Minibinder design against a Staphylococcaceae dephospho-CoA kinase/protein folding accessory domain-containing protein

The target was a dephospho-CoA kinase/protein folding accessory domain-containing protein from Staphylococcaceae, possibly just one domain of it. Its binding site spanned helices, strands and loops, mixing nonpolar patches with charged side chains.

Target sequence: MDSVQVVPYNSIWQHLFLEEKKYLQSLLKEHSVNIEHIGSTAIPGLSAKPIIDILMVVKDSETIDEFTEELSALGYENEGERGVIGNRYFKKYNQFGEVSHHLHIYDEGSPHITRLISFREYLRNFNGERERYSQLKHHLALDFPANSNEYYQGKDSMIKEFEKKANKWYMNTKDIATNH

Starting 73-residue minibinder: MNLSPRAQKKQIAYAKRYIYKYYREGDISEDEFNEYLSIVDGEDFDKIYEVFIKLFDIMSNKMPKMQYYAERL

In silico complex, binder last:
Amino acid sequence: MDSVQVVPYNSIWQHLFLEEKKYLQSLLKEHSVNIEHIGSTAIPGLSAKPIIDILMVVKDSETIDEFTEELSALGYENEGERGVIGNRYFKKYNQFGEVSHHLHIYDEGSPHITRLISFREYLRNFNGERERYSQLKHHLALDFPANSNEYYQGKDSMIKEFEKKANKWYMNTKDIATNH
Amino acid sequence: MNLSPRAQKKQIAYAKRYIYKYYREGDISEDEFNEYLSIVDGEDFDKIYEVFIKLFDIMSNKMPKMQYYAERL
């Protein structure tokens, strides 16, 4: 399935995240430290493909390998590290064979936690950047309606720009303001 | 960062893994390698995260398709 559908932000996405969070907490219990909604669907006002990206912080990501069958029972297919040190990545599909959730699992202390959270917070706080990203996504979806690979490649440069800005902004905010 | 002692040890380990990897691959100089390891050994976790920001820039450039990030963000 290679269809690209970018839709306006939908507040139901937060509810879908909270529902999935409950399932994951029940499954992982003491192995889970924190579960966060990340990615575009966690950013009010940002157009996105309707995929719920989940960050799950665990005590030990290698222990998660022992939960592969339990995660499979929730519908998650194991994708391994995908080239990122310490990552465990799973995809969940809906009844139509479309990806509905991405699960990103990192150890407590992984630097990728801050990178992913800072990206989300940056776009939550900067309306102009959020609008730029929405416009790019809609443009790419029009140009590549049946080619998700080209859609994703078209976003790459802006994502890199935003990650750099987000990392620096987030560190400066923590250095200047009280921790919130 | 309010990291637990366990999480602090993991962050130090991750920093060293990235520093060694990128030095061996020729992405950072010997001066940078020694500087970054010195920062990690000092265990100032804000400074360690600043090292990670530089290392993420290298990672971003080495993954030109960025398919992992494009699909997730």

All structures and effects on binding described here were calculated rather than measured.

Initially, the binder's first helix lay against target I85 and D107 to H112, while its third helix touched target P111, R115 and N167. The binder's C-terminal tail reached target R82, F119 and Y152. Each mutant made one swap in the incumbent, the best design so far, and was compared with it.

1. E71L was predicted to be harmless but no help, and was not kept. The tail glutamate had formed salt bridges with target R82 and K91. Leucine instead touched target V84 and hydrogen bonded through its backbone to target R115. Other contacts shifted too, so gains and losses may have cancelled.

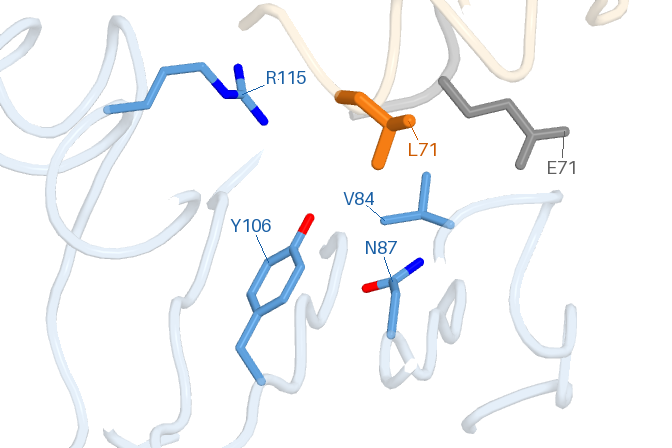
E71L with the old binder overlaid on the new pose, showing the old side chain in gray, the new in orange, and target V84, N87, Y106 and R115 in blue. Dashes in these pictures mark polar contacts in a single prediction; the text goes by what most predictions agree on, which may be fewer bonds.

2. Q67H improved the modelled interface and became the incumbent. The glutamine, in helix 4, had lacked a steady partner, whereas histidine lay against target R82 and hydrogen bonded to its backbone. A flat ring with polar nitrogens can do both jobs, which probably helped anchor this helix.

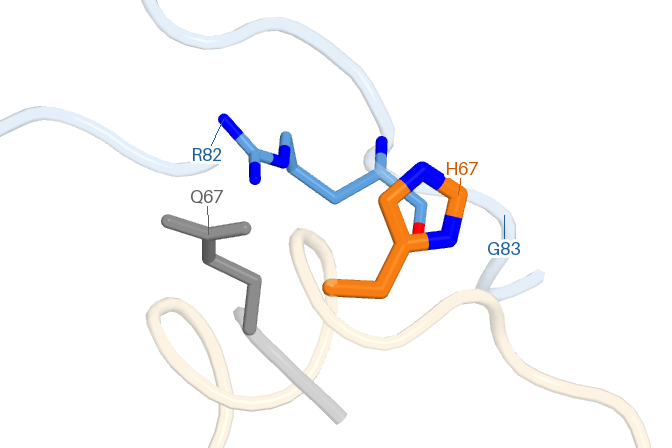
Q67H beside target R82 and G83, with the old binder overlaid.

3. R17E left the modelled interface about as good as before and was set aside. Both side chains reached from helix 1 to target I85, suggesting that their carbon stems mattered more than their charge.

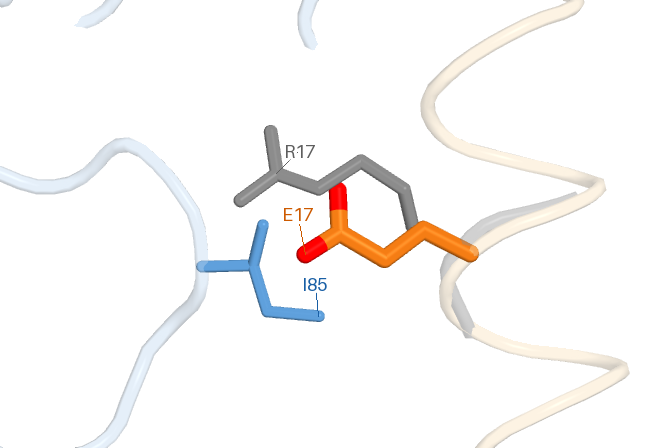
R17E next to target I85.

4. K65Y was neutral in the calculation and was not adopted. The helix 4 lysine had only grazed target Q153, and tyrosine found no lasting contact, so little was apparently lost or gained.

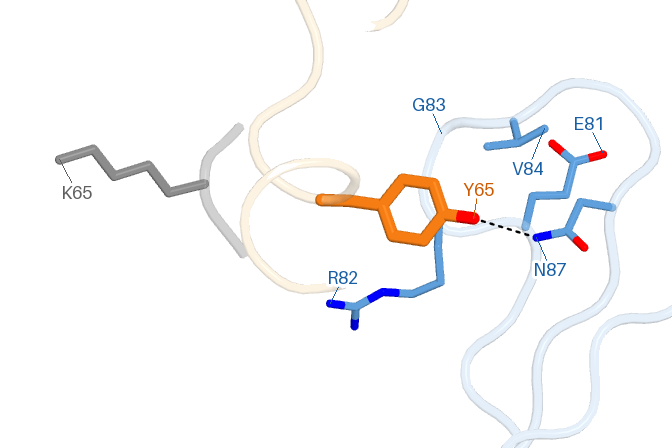
K65Y near target E81 to V84, with the old binder overlaid.

5. R72Y was predicted to be helpful, making Q67H+R72Y the incumbent. The tail arginine had hydrogen bonded to target Y152 but sat near the positive charge of target K49. Tyrosine rested on target L116 instead, plausibly replacing repulsion with nonpolar contact. Salt bridges also appeared from binder D46 and K65 to target K174 and D156, respectively.

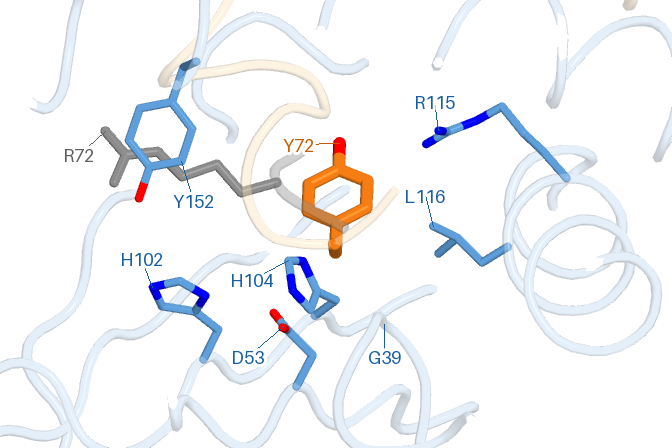
R72Y among target residues including R115, L116 and Y152.

6. With M63Y, the modelled interface deteriorated sharply, and the swap was dropped. Methionine, in the loop before helix 4, had leaned on target V84, while tyrosine held no steady contact. A flexible chain probably suited this nonpolar spot better than a rigid ring.

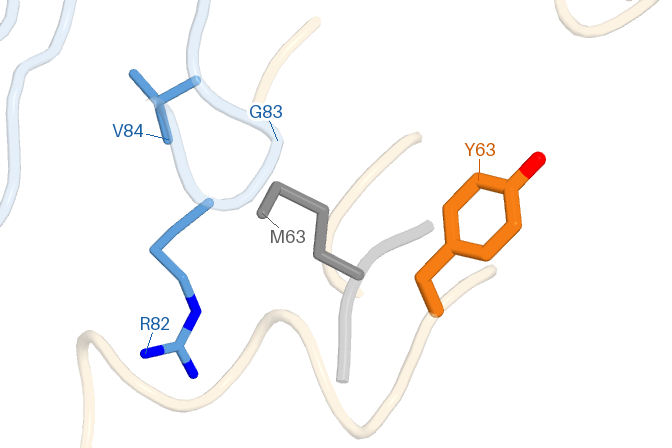
M63Y beside target R82, G83 and V84.

7. F52Y was strongly disfavored by the calculation and was discarded. Both rings reached from helix 3 to target P111, but neighboring binder Y49 lost its contact with that proline. The added hydroxyl may have disturbed a snug nonpolar cluster, though the contacts did not clearly explain so large a penalty.

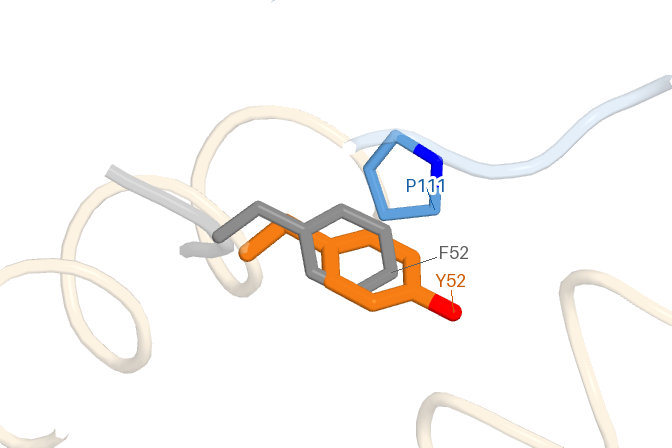
F52Y against target P111.

8. A7S was predicted to be harmful, so alanine stayed. Its methyl group, on helix 1, had sat against target E108, whereas serine only brushed target E108 and G109. A polar hydroxyl seemed a poor fit for this close approach.

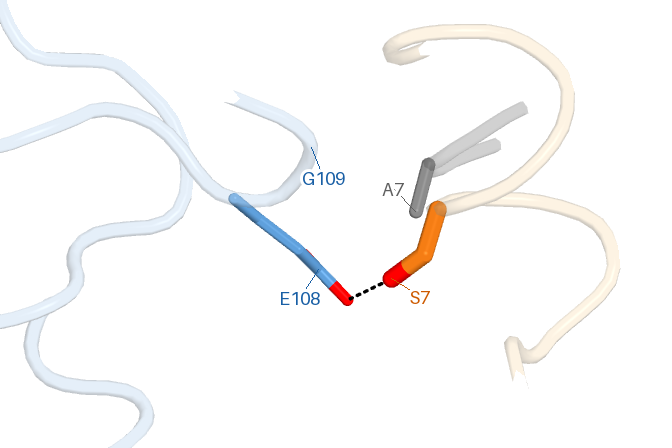
A7S near target E108 and G109.

9. The calculation disfavored Y69L, and the incumbent stood. The helix 4 tyrosine had touched target I159 and D156 and hydrogen bonded to the latter. Leucine kept only the isoleucine contact, suggesting that the ring's reach and hydroxyl were useful here.

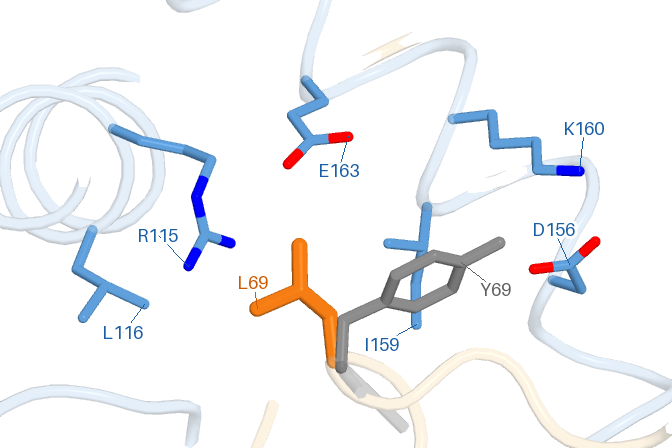
Y69L among target residues including D156, I159 and K160.

10. Q11T made no appreciable difference to the prediction and was not retained. Threonine preserved glutamine's hydrogen bond from helix 1 to the backbone of target G109, apparently doing the same job with a shorter side chain.

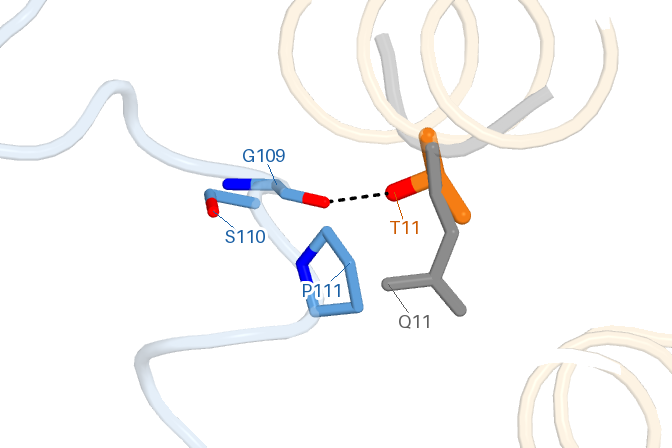
Q11T beside target G109, S110 and P111.

11. Y14H was predicted to be very harmful and was rejected. The helix 1 tyrosine had stretched across target I85, G86, D107, S110 and P111. Histidine kept the hydrogen bond to target D107 and touched target G109, but no longer reached target I85 or G86. The larger ring probably mattered because it bridged two stretches of the target.

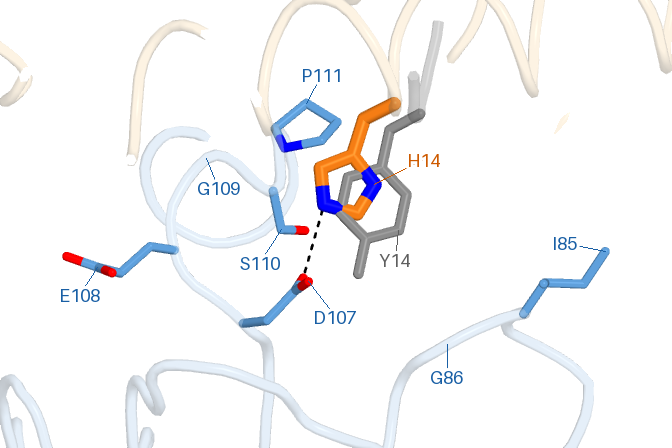
Y14H with target I85, G86 and D107 to P111.

12. Q11M came out as harmless in the calculation, without displacing the incumbent. Methionine exchanged the hydrogen bond to target G109 for packing against the same residue, so that bond appeared replaceable.

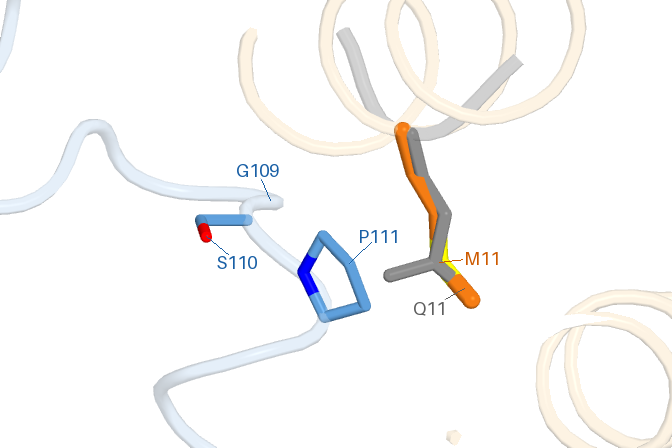
Q11M alongside target G109, S110 and P111.

13. The modelled interface deteriorated with M1D, which was not kept. The N-terminal methionine had lightly touched target T114, Y170 and K174, while aspartate had no stable partner. Contacts shifted elsewhere, including the loss of binder F56 against target H112, so the cost may have been indirect.

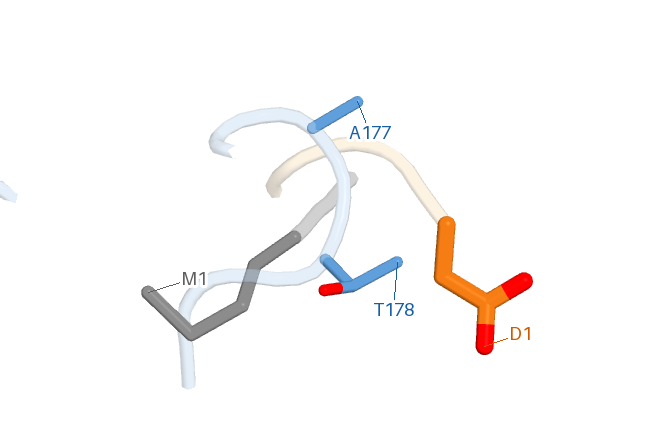
M1D near target A177 and T178, with the old binder overlaid.

14. D46H was neither favored nor disfavored by the calculation, and aspartate remained. Histidine kept this helix 3 position against target M171 and traded the salt bridge with target K174 for a hydrogen bond to target D175. Losing that bridge was therefore unlikely, by itself, to explain the setbacks of other mutants that lacked it.

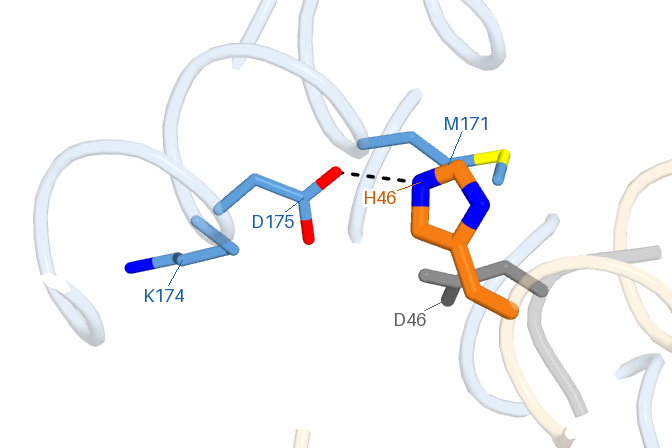
D46H with target M171, K174 and D175.

15. F56Y made the modelled interface deteriorate greatly and was dropped. The helix 3 phenylalanine had covered target P111, H112 and R115. Tyrosine gained a hydrogen bond to the arginine but lost the proline contact. Accommodating the hydroxyl may have displaced the ring at a cost the new bond could not repay.

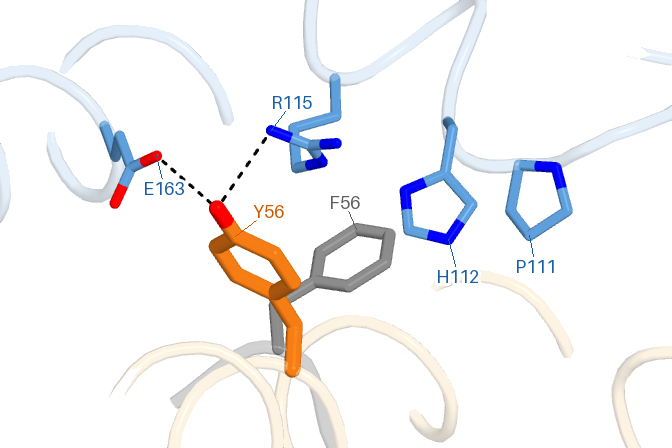
F56Y among target P111, H112, R115 and E163.

16. The calculation heavily disfavored A7Q, leaving the incumbent unchanged. Glutamine touched target G109 in place of E108, and adjacent binder R6 no longer lay against target K59. The longer side chain probably did not fit where helix 1 ran close to the target.

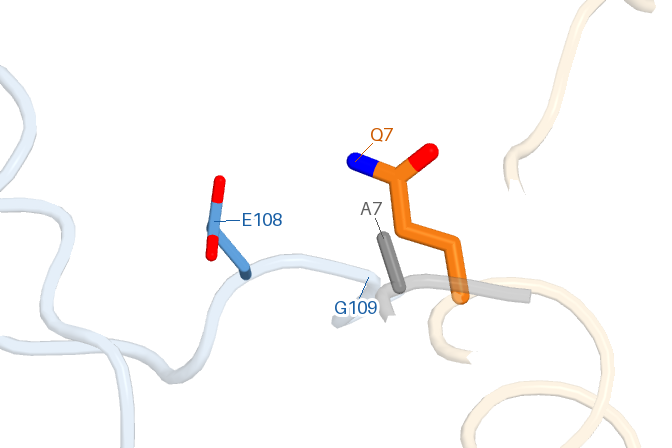
A7Q beside target E108 and G109.

17. A7H was predicted to be severely harmful and was discarded. Histidine retained alanine's contact with target E108, but binder R6, K10 and Y14 lost packing against target K59, D107 and G86, respectively. This pattern suggested that extra bulk disturbed the seating of helix 1.

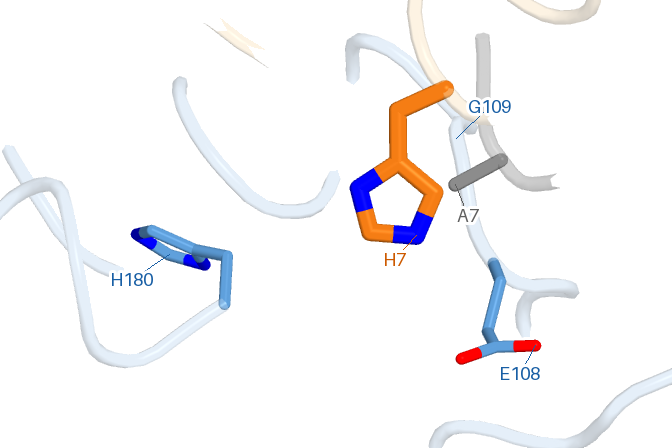
A7H with target E108, G109 and H180.

18. L73N was favored by the calculation and was carried forward. The terminal leucine had rested on target F119 and I159. Asparagine settled elsewhere, against target K49 and I51, and hydrogen bonded to target D53 and Y152, while its backbone bonded to target K49, K137 and Y151. This polar network probably outweighed the nonpolar contacts given up.

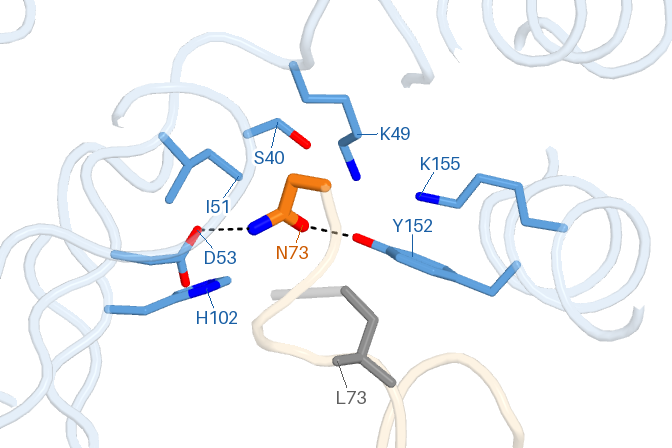
L73N among target residues including K49, I51, D53 and Y152, with the old binder overlaid.

The best design overall was Q67H+R72Y+L73N. Its modelled interface was far better than the starting one and was predicted with confidence.

Final sequence: MNLSPRAQKKQIAYAKRYIYKYYREGDISEDEFNEYLSIVDGEDFDKIYEVFIKLFDIMSNKMPKMHYYAEYN

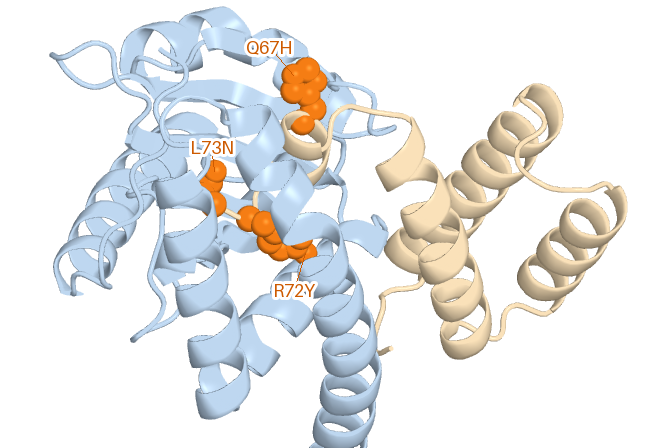
The final complex, with the target in pale blue, the binder in pale orange and the side chains of Q67H+R72Y+L73N as orange spheres.

The predictions favored a binder that kept its helices closely seated while fitting its C-terminal end to the target. On helix 1, this meant a small nonpolar A7 against target E108 and a broad Y14 spanning target I85 and D107. On helix 3, it meant hydroxyl-free F52 and F56 on target P111. Further along, flexible binder M63 suited target V84, and binder Y69 offered both a ring and a hydroxyl to the target's D156 and I159 patch.

The predicted gains came from a polar ring at binder position 67 beside target R82, an uncharged aromatic at 72 against target L116, and a small amide at 73 near target D53 and Y152. In the final model, binder Y72 also covered target F119 and I159, the patch vacated by the terminal leucine. Binder positions 11, 17, 46, 65 and 71 tolerated the swaps tried, although the last two were tested before they acquired their final contacts. The changes to avoid, according to the calculation, were added bulk or polarity at binder position 7, tyrosine at 52, 56 or 63, smaller replacements for the tyrosines at 14 and 69, and aspartate at the N-terminus.